The target was a putative transcriptional regulator from Halorubraceae, possibly a single domain of the full protein. The binding site was a largely helical surface on which nonpolar side chains were flanked by charged ones and by short loops. All structures and binding outcomes described here were computed from models of the complex, and none was measured.

Target sequence: MKFIEELVVEEFFPTVRSLLAESLRDRGLTQREVADGLGISQSAVSKYAHGEVAHNEAIADDDRVVELVERVADGLATGDMSRVQALSRSRC

Starting binder, a 94-residue minibinder: MSKLERLYRSFVEVMTNPGLSKEERGAKGFYTLARMSAFHDEIVEKGASEKIVKRMAFIIAMLLNALFADISDDPKEKEMFLRLYEKVEKRNAQ

Predicted complex (target, then binder):
């Protein structure tokens, strides 16, 4: 028995991060670059990249999720997400 | 300002930026939520209290529902995400 918020943090986003890690590696980013982009450890990236983390196939096969993951990966690889982070930067 | 507050603020700034297309809002908002979920996992690993962990999970789930309600092109889908938000909120009120 799981509440929706538990599924989101325990299954949805771990699956999303695994897909992102795979997509970024396919785009040529190093494991360090992937870790920095996703805000996770390099050891966590290694687990995702080698398929050592179980993920939810219904989530991984969802067209909306796939499309969002690819857009995020493209933005990280081209630097577009860095610009968003710069715009949100606080001086205080 | 805590890391969670900075990420939340960044999400709101992205989602309310009139200069972003729906596609840009969706991607940037989604990325910000993925970063929040990575932080959630970090504090779980560091032994944060169950109360704090559940509150963070609730916030992430709420924002995810809001994101999909915003970017979905299907009115039926948008209604579904709003209904899911109401269920989560009702459970938290107990």
């Amino acid at each position: 028995m799981k509440f929706i918020e538990e599924l989101v943090v325990e299954e949805f986003f771990p699956t999303v991060r695994s897909l992102l890690a795979e997509s970024l590696r396919d785009r040529g980013l190093t494991q360090r670059e992937v870790a920095d982009g996703l805000g996770i450890s390099q050891s966590a990236v290694s687990k995702y990249a080698h398929g050592e983390v179980a993920h939810n196939e219904a989530i991984a096969d969802d067209d909306r999720v796939v499309e969002l993951v690819e857009r995020v990966a493209d933005g990280l690889a081209t630097g577009d997400m860095s610009r968003v982070q710069a715009l949100s930067r606080s001086r205080c | 300002m805590s890391k969670l507050e900075r990420l939340y603020r960044s999400f709101v700034e992205v989602m309310t930026n009139p200069g972003l297309s729906k596609e840009e809002r969706g991607a940037k908002g989604f990325y910000t939520l993925a970063r929040m979920s990575a932080f959630h996992d970090e504090i779980v690993e560091k032994g944060a209290s169950e109360k704090i962990v559940k509150r963070m999970a609730f916030i992430i789930a709420m924002l995810l529902n809001a994101l999909f309600a915003d970017i979905s092109d299907d009115p039926k889908e948008k209604e579904m995400f709003l209904r899911l938000y109401e269920k989560v909120e009702k459970r938290n009120a107990q």

Target residues are labelled as such throughout, and all others belong to the binder. In the starting model, binder helices 2 and 3 covered target V8, V9, F12, F13 and L68, while helix 4 formed salt bridges to target E5 and R64. Each design was made from, and compared with, the best one so far (the reference), initially the starting binder.

H40V gave a large loss of predicted affinity. In the reference, H40 of helix 2 rested against target V9, whereas the variant could not be placed on the target with confidence. Valine is short, β-branched and a modest helix former, so it may have supported this part of the interface poorly, but there were no reliable contacts with which to check this.

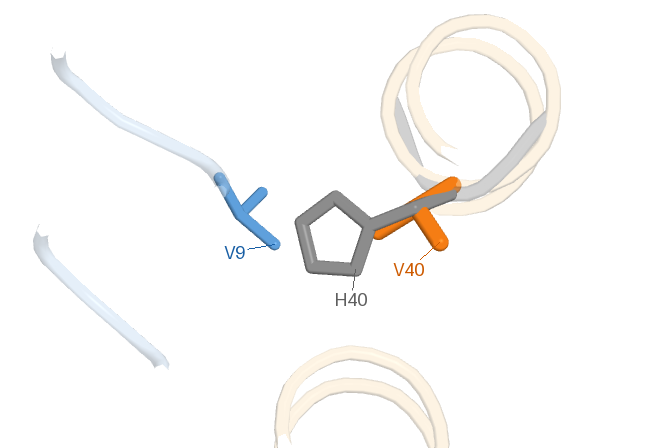
H40V beside target V9, with the old side chain in gray, the new one in orange and target residues in blue. Dashes in these pictures mark polar contacts in a single prediction; the text counts only contacts that most of the models share.

E23K would be expected to bind about as tightly as the reference. Both side chains at this helix 2 position lay against target R71, although lysine brought a like charge close to it. Elsewhere, E13 gained a salt bridge to target R83, and R6 a hydrogen bond to the backbone of target L87. Any repulsion was apparently small or offset, and the mutation was not kept.

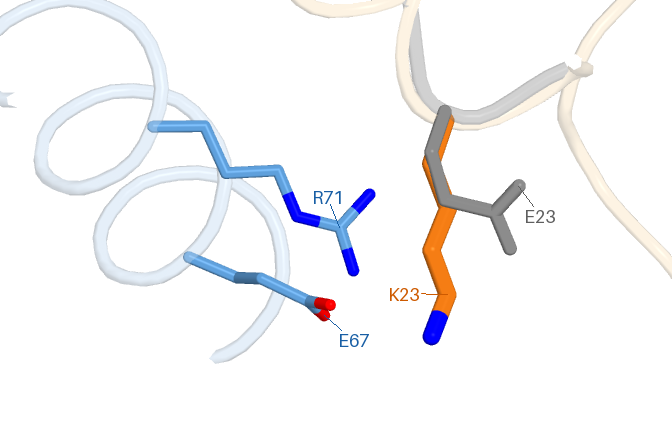
E23K with target E67 and R71.

The modelled interface of D41F was likewise about as favorable as that of the reference. D41, in helix 2, had formed a salt bridge with target R17, which phenylalanine only grazed. The ion pair therefore seemed dispensable, perhaps because desolvating two charges costs much of what pairing them returns. The reference was unchanged.

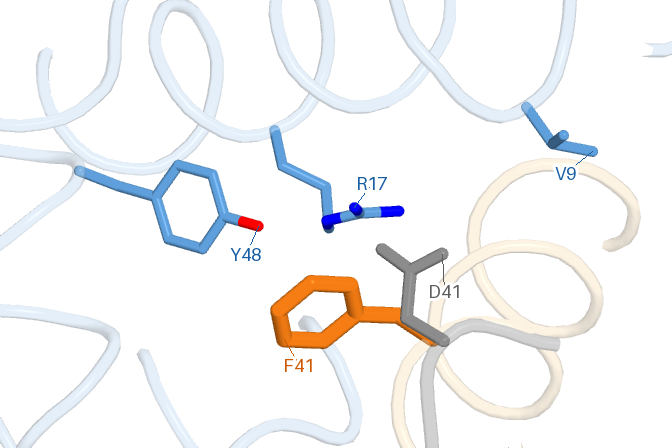
D41F with target V9, R17 and Y48.

When K3R+T16E+A34T was introduced, predicted binding improved. K3 in helix 1 had made no stable contact, but R3 hydrogen-bonded to the backbone of target S88 and lay against target S90. Nearby, R6 gained hydrogen bonds to the backbone of target L87 and S90. Position 16 stayed clear of the target, and T34 in helix 2 touched target F13 as alanine had. Guanidinium groups are good donors to backbone carbonyls, so anchoring of the target's C-terminal segment was a plausible explanation, although no mutation was tested alone. This design became the reference.

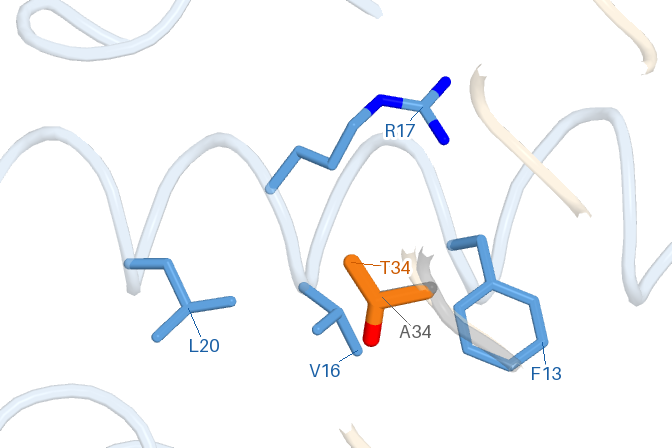
A34T with target F13, V16, R17 and L20.

E24Q+Y31L+R91A lowered the predicted affinity. Y31 in helix 2 had hydrogen-bonded to the backbone of target G37 and contacted target V72, L76, M81, V84 and Q85. Leucine, shorter and lacking a hydroxyl, retained only target V72, L76 and M81. In helix 4, A91 lost the arginine's salt bridge to target E5 and its contact with target F3, while position 24 made no stable contact in either form. The binder shifted and helix 1 lost contacts. Either truncation could have been responsible, and the design was discarded.

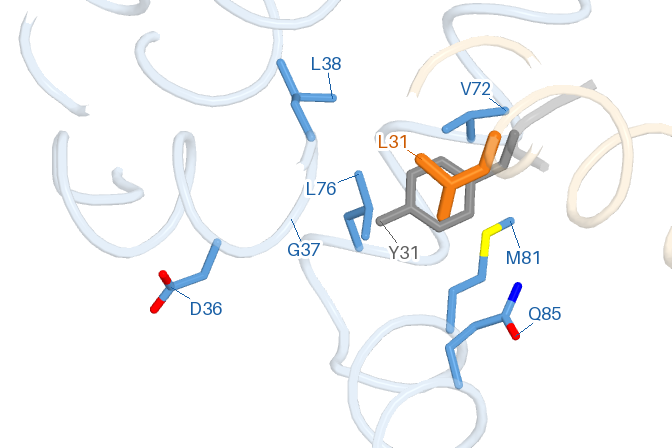
Y31L with target G37, V72, L76, M81 and Q85.

One would expect K28Y to bind more weakly than the reference. K28 in helix 2 had rested on target M81, and tyrosine added contact with target V84 and a hydrogen bond to target R83. However, R3 left target S90, and R6 lost its hydrogen bonds to the backbone of target L87 and R89. The ring may have gained its local contacts at the expense of helix 1. Lysine was retained.

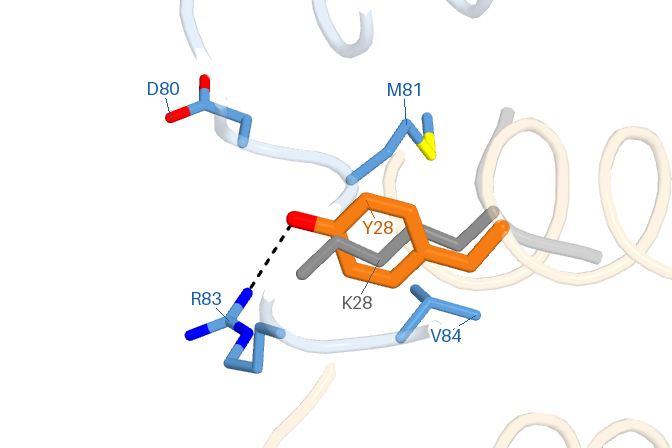
K28Y with target D80, M81, R83 and V84.

For F58R, the modelled interface was more favorable than that of the reference. Phenylalanine at this helix 3 position had simply lain against target E5. Arginine preserved that contact and added a salt bridge, and R35 regained a contact with target G39. A cationic partner probably suited the carboxylate better than a nonpolar ring did. F58R was carried forward into the new reference.

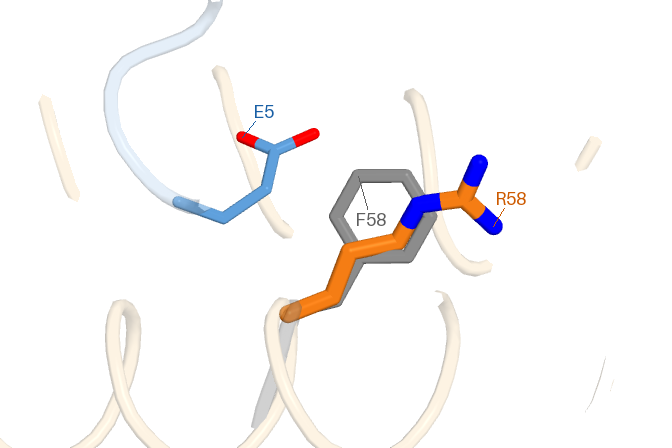
F58R with target E5.

With K28A+L33G+R35L, predicted binding declined sharply, and no reliable binding mode was found. All three mutations lay in helix 2. In the reference, K28 touched target M81, L33 touched target F13, and R35 hydrogen-bonded to the backbone of target D36 and G37 while contacting target L38, G39 and S88. Leucine cannot donate such side-chain bonds, and glycine both removes packing and tends to destabilize helices. The contributions could not be separated, and none of the mutations was kept.

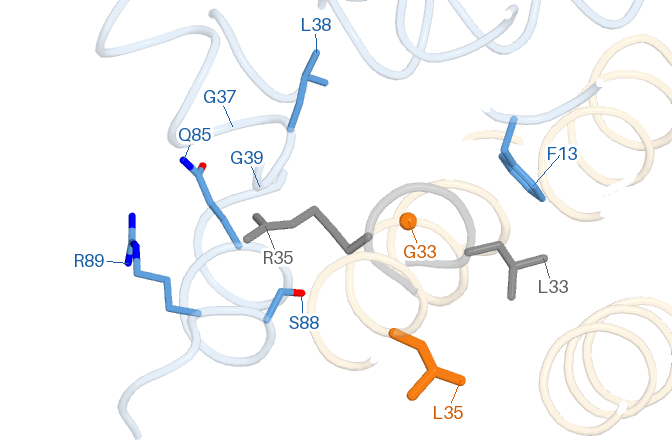
R35L and L33G, with the variant superposed on the reference pose, near target F13, G37, L38, G39 and S88.

A38M produced a loss of predicted affinity. The helix 2 alanine had only brushed the target, whereas methionine packed against target R17, L38 and I40. As with K28Y, the added contacts coincided with R3 leaving target S90 and R6 losing its bonds to target L87 and R89. The larger side chain may have altered how the binder sat, and alanine was retained.

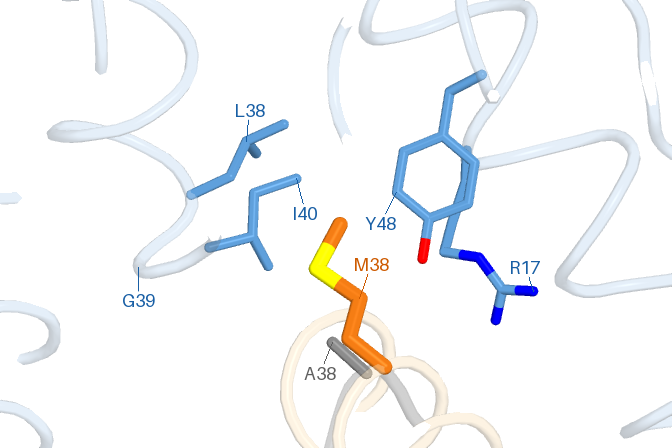
A38M with target R17, L38, G39 and I40.

R35Y+H40W+F81E would also be expected to bind more weakly than the reference. Y35 remained against target L38, G39 and S88 but lacked the arginine's hydrogen bonds to the backbone of target D36 and G37. W40 touched target E10 as well as V9, and E81 in helix 4 reached target I4. Helix 1 again lost contacts, and F68 left target F12. The new packing apparently did not compensate, although no single mutation could be blamed. The design was set aside.

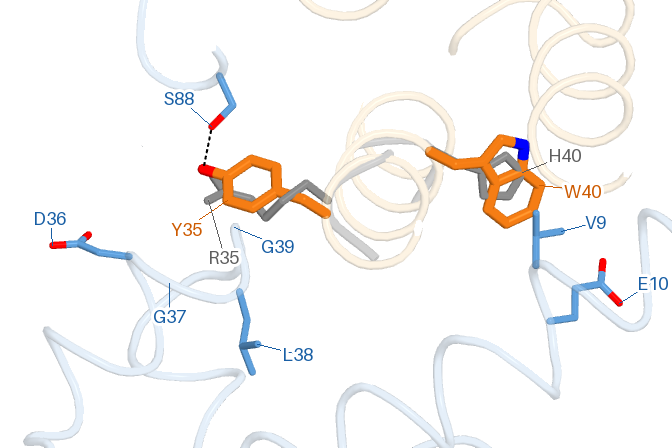
R35Y and H40W with target V9, E10, D36, G37, L38, G39 and S88.

The modelled interface of R35N+L64N+R91K was much less favorable than that of the reference. N35 hardly reached the target loop that arginine had bound. L64 in helix 3 had packed against target V8, F12 and F13, of which asparagine retained only the last. K91 kept the salt bridge to target E5 but lost target F3, and R6 lost its bonds to the target backbone. A polar amide facing the nonpolar patch and a shortened residue 35 were both plausible causes. The reference stood.

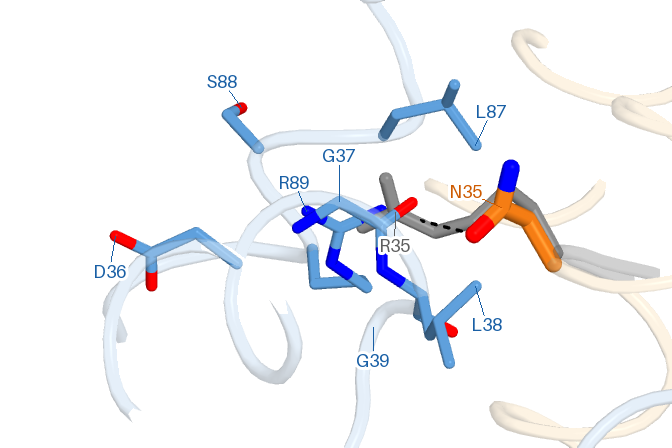
R35N with target D36, G37, L38, G39 and S88.

When E23R+A38P+A61E was introduced, predicted binding fell steeply. R23 exchanged the salt bridge that E23 now made with target R71 for one with target E67. P38 touched target R17 and I40, but put a residue with no backbone NH into helix 2. A61 in helix 3 had fitted against target E5 and V8, and glutamate there placed a negative charge beside target E5. Given the earlier tolerance of E23K, helix distortion or repulsion at position 61 seemed the likelier causes. The design was not kept.

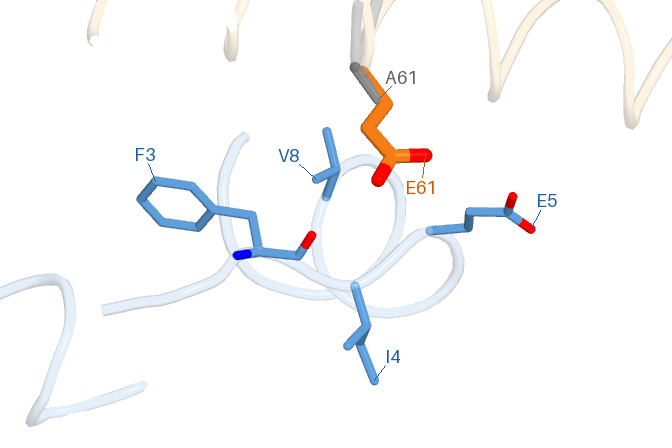
A61E with target F3, I4, E5 and V8.

E23K+F30L+H40R left the predicted affinity about level. K23 paired with target E67 while remaining near the like charge of target R71. L30 in helix 2 kept the phenylalanine's contacts with target F12 and L68 and exchanged target V16 for F13. R40 lay against target V9, suggesting that a long side chain could stand in for histidine where valine had not, at least in this combination. The reference was retained.

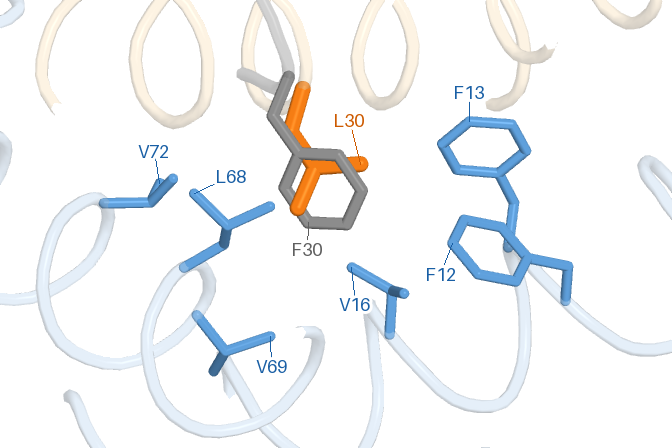
F30L with target F12, F13, V16 and L68.

One would expect D41Y to bind about as well as the reference. Like phenylalanine, tyrosine gave up the salt bridge and made only glancing contact with target R17, and no other contacts changed. This supported the inference that the ion pair contributed little. D41 remained in place.

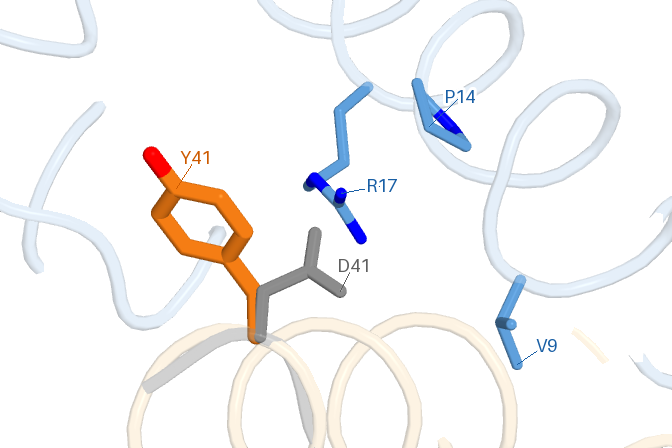
D41Y with target V9, P14 and R17.

The modelled interface of T34I+R58F+F68M was comparable to that of the reference. I34 extended its packing from target F13 to target V16, R17 and L20. Reverting position 58 removed a salt bridge to target E5, and M68 in helix 3 lost target F12 and L68, keeping only target R64. Because arginine had been favored at position 58, better nonpolar packing by I34 may have offset the losses, but this was not isolated. The mutations were not adopted.

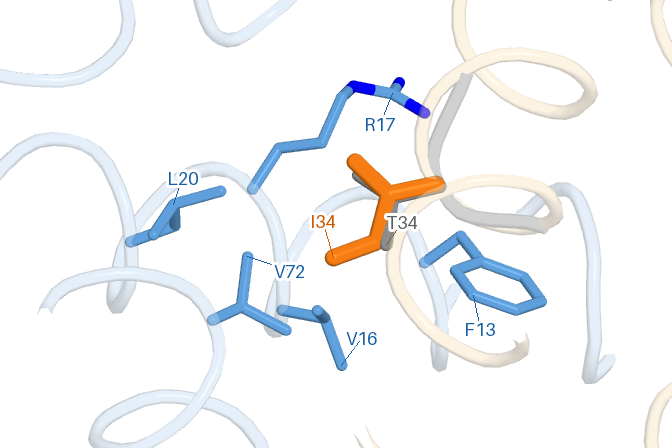
T34I with target F13, V16, R17 and L20.

On introduction of F30Y, predicted binding declined. Tyrosine kept the contacts with target F12, V16 and L68 and added target V72, so lost packing did not explain the result. Its hydroxyl probably entered a nonpolar pocket without a hydrogen-bonding partner, a cost that neither phenylalanine nor leucine would incur. F30 was retained.

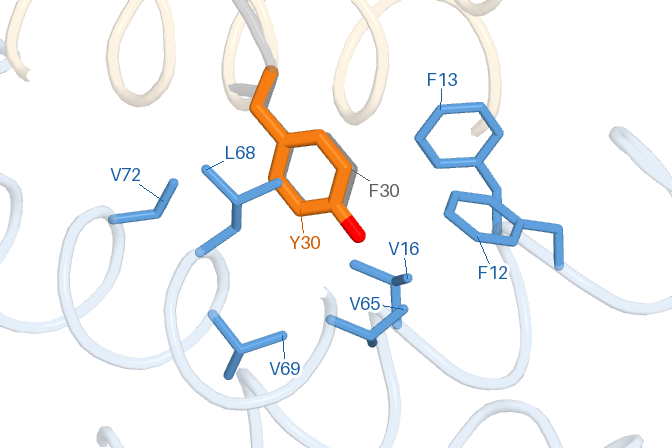
F30Y with target F12, V16, L68 and V72.

R58H gave approximate parity in predicted affinity. Histidine still lay against target E5 and replaced the salt bridge with a hydrogen bond. The earlier advantage over phenylalanine may thus have reflected a polar partner for the carboxylate more than a full positive charge. The reference kept R58.

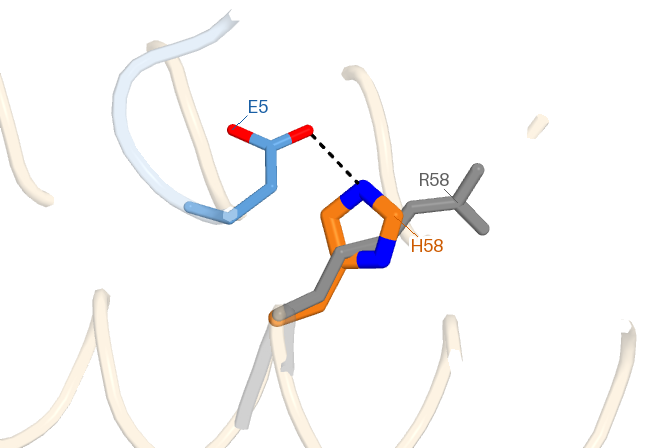
R58H with target E5.

R3Y+L7K+L84I would be expected to bind much more weakly than the reference. R3 and L7 had contacted target S90 and S88, respectively, whereas neither Y3 nor K7 made a stable contact. R6 also lost its hydrogen bonds to the backbone of target L87, R89 and S90. In helix 4, residue 84 moved from target I4 to target I59 and D62, suggesting a changed placement. Release of helix 1 was a plausible cause, although L84I may have contributed. The design was discarded.

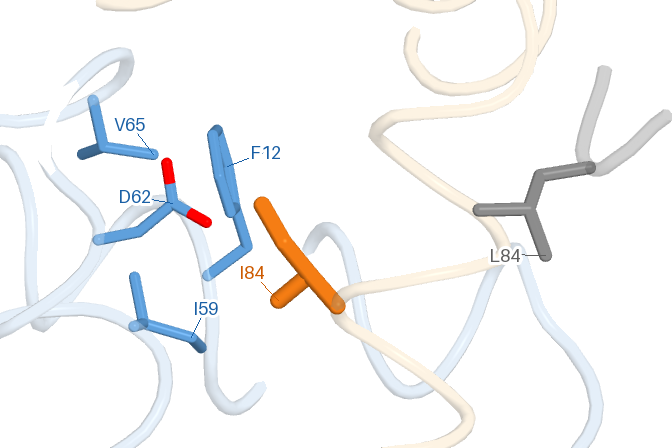
L84I, with the reference superposed on the variant's pose, near target F12, I59, D62 and V65.

The best design overall carried K3R+T16E+A34T+F58R. Its interface was modelled with confidence, and it was predicted to bind far better than the starting binder.

Final sequence: MSRLERLYRSFVEVMENPGLSKEERGAKGFYTLTRMSAFHDEIVEKGASEKIVKRMARIIAMLLNALFADISDDPKEKEMFLRLYEKVEKRNAQ

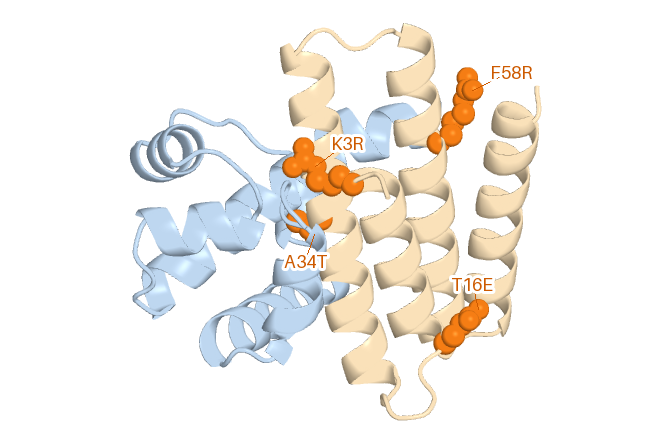
The final complex, with the target in pale blue, the binder in pale orange and side chains that differ from the start as orange spheres.

Taken together, the predictions favored nonpolar side chains at positions 30, 33, 64 and 68 over the patch formed by target V8, F12, F13, V16 and L68. Around it, they favored Y31, which combined broad packing with a bond to target G37, and arginines at positions 3, 6 and 35 along the target's C-terminal segment and the loop near target G37. Target E5 was best served by R91 and by arginine or histidine at position 58. Much of this evidence came from combined mutations, so individual contributions remained uncertain. Positions 23 and 41 tolerated the loss of their negative charge.

The predictions disfavored a hydroxyl on the ring at position 30, valine at 40, and added bulk at 28 or 38, where extra local contacts accompanied a looser hold by helix 1. Combinations that replaced R35, shortened Y31, made position 64 polar, put an acid beside target E5, introduced glycine or proline into helix 2, or detached helix 1 were also predicted to bind more weakly.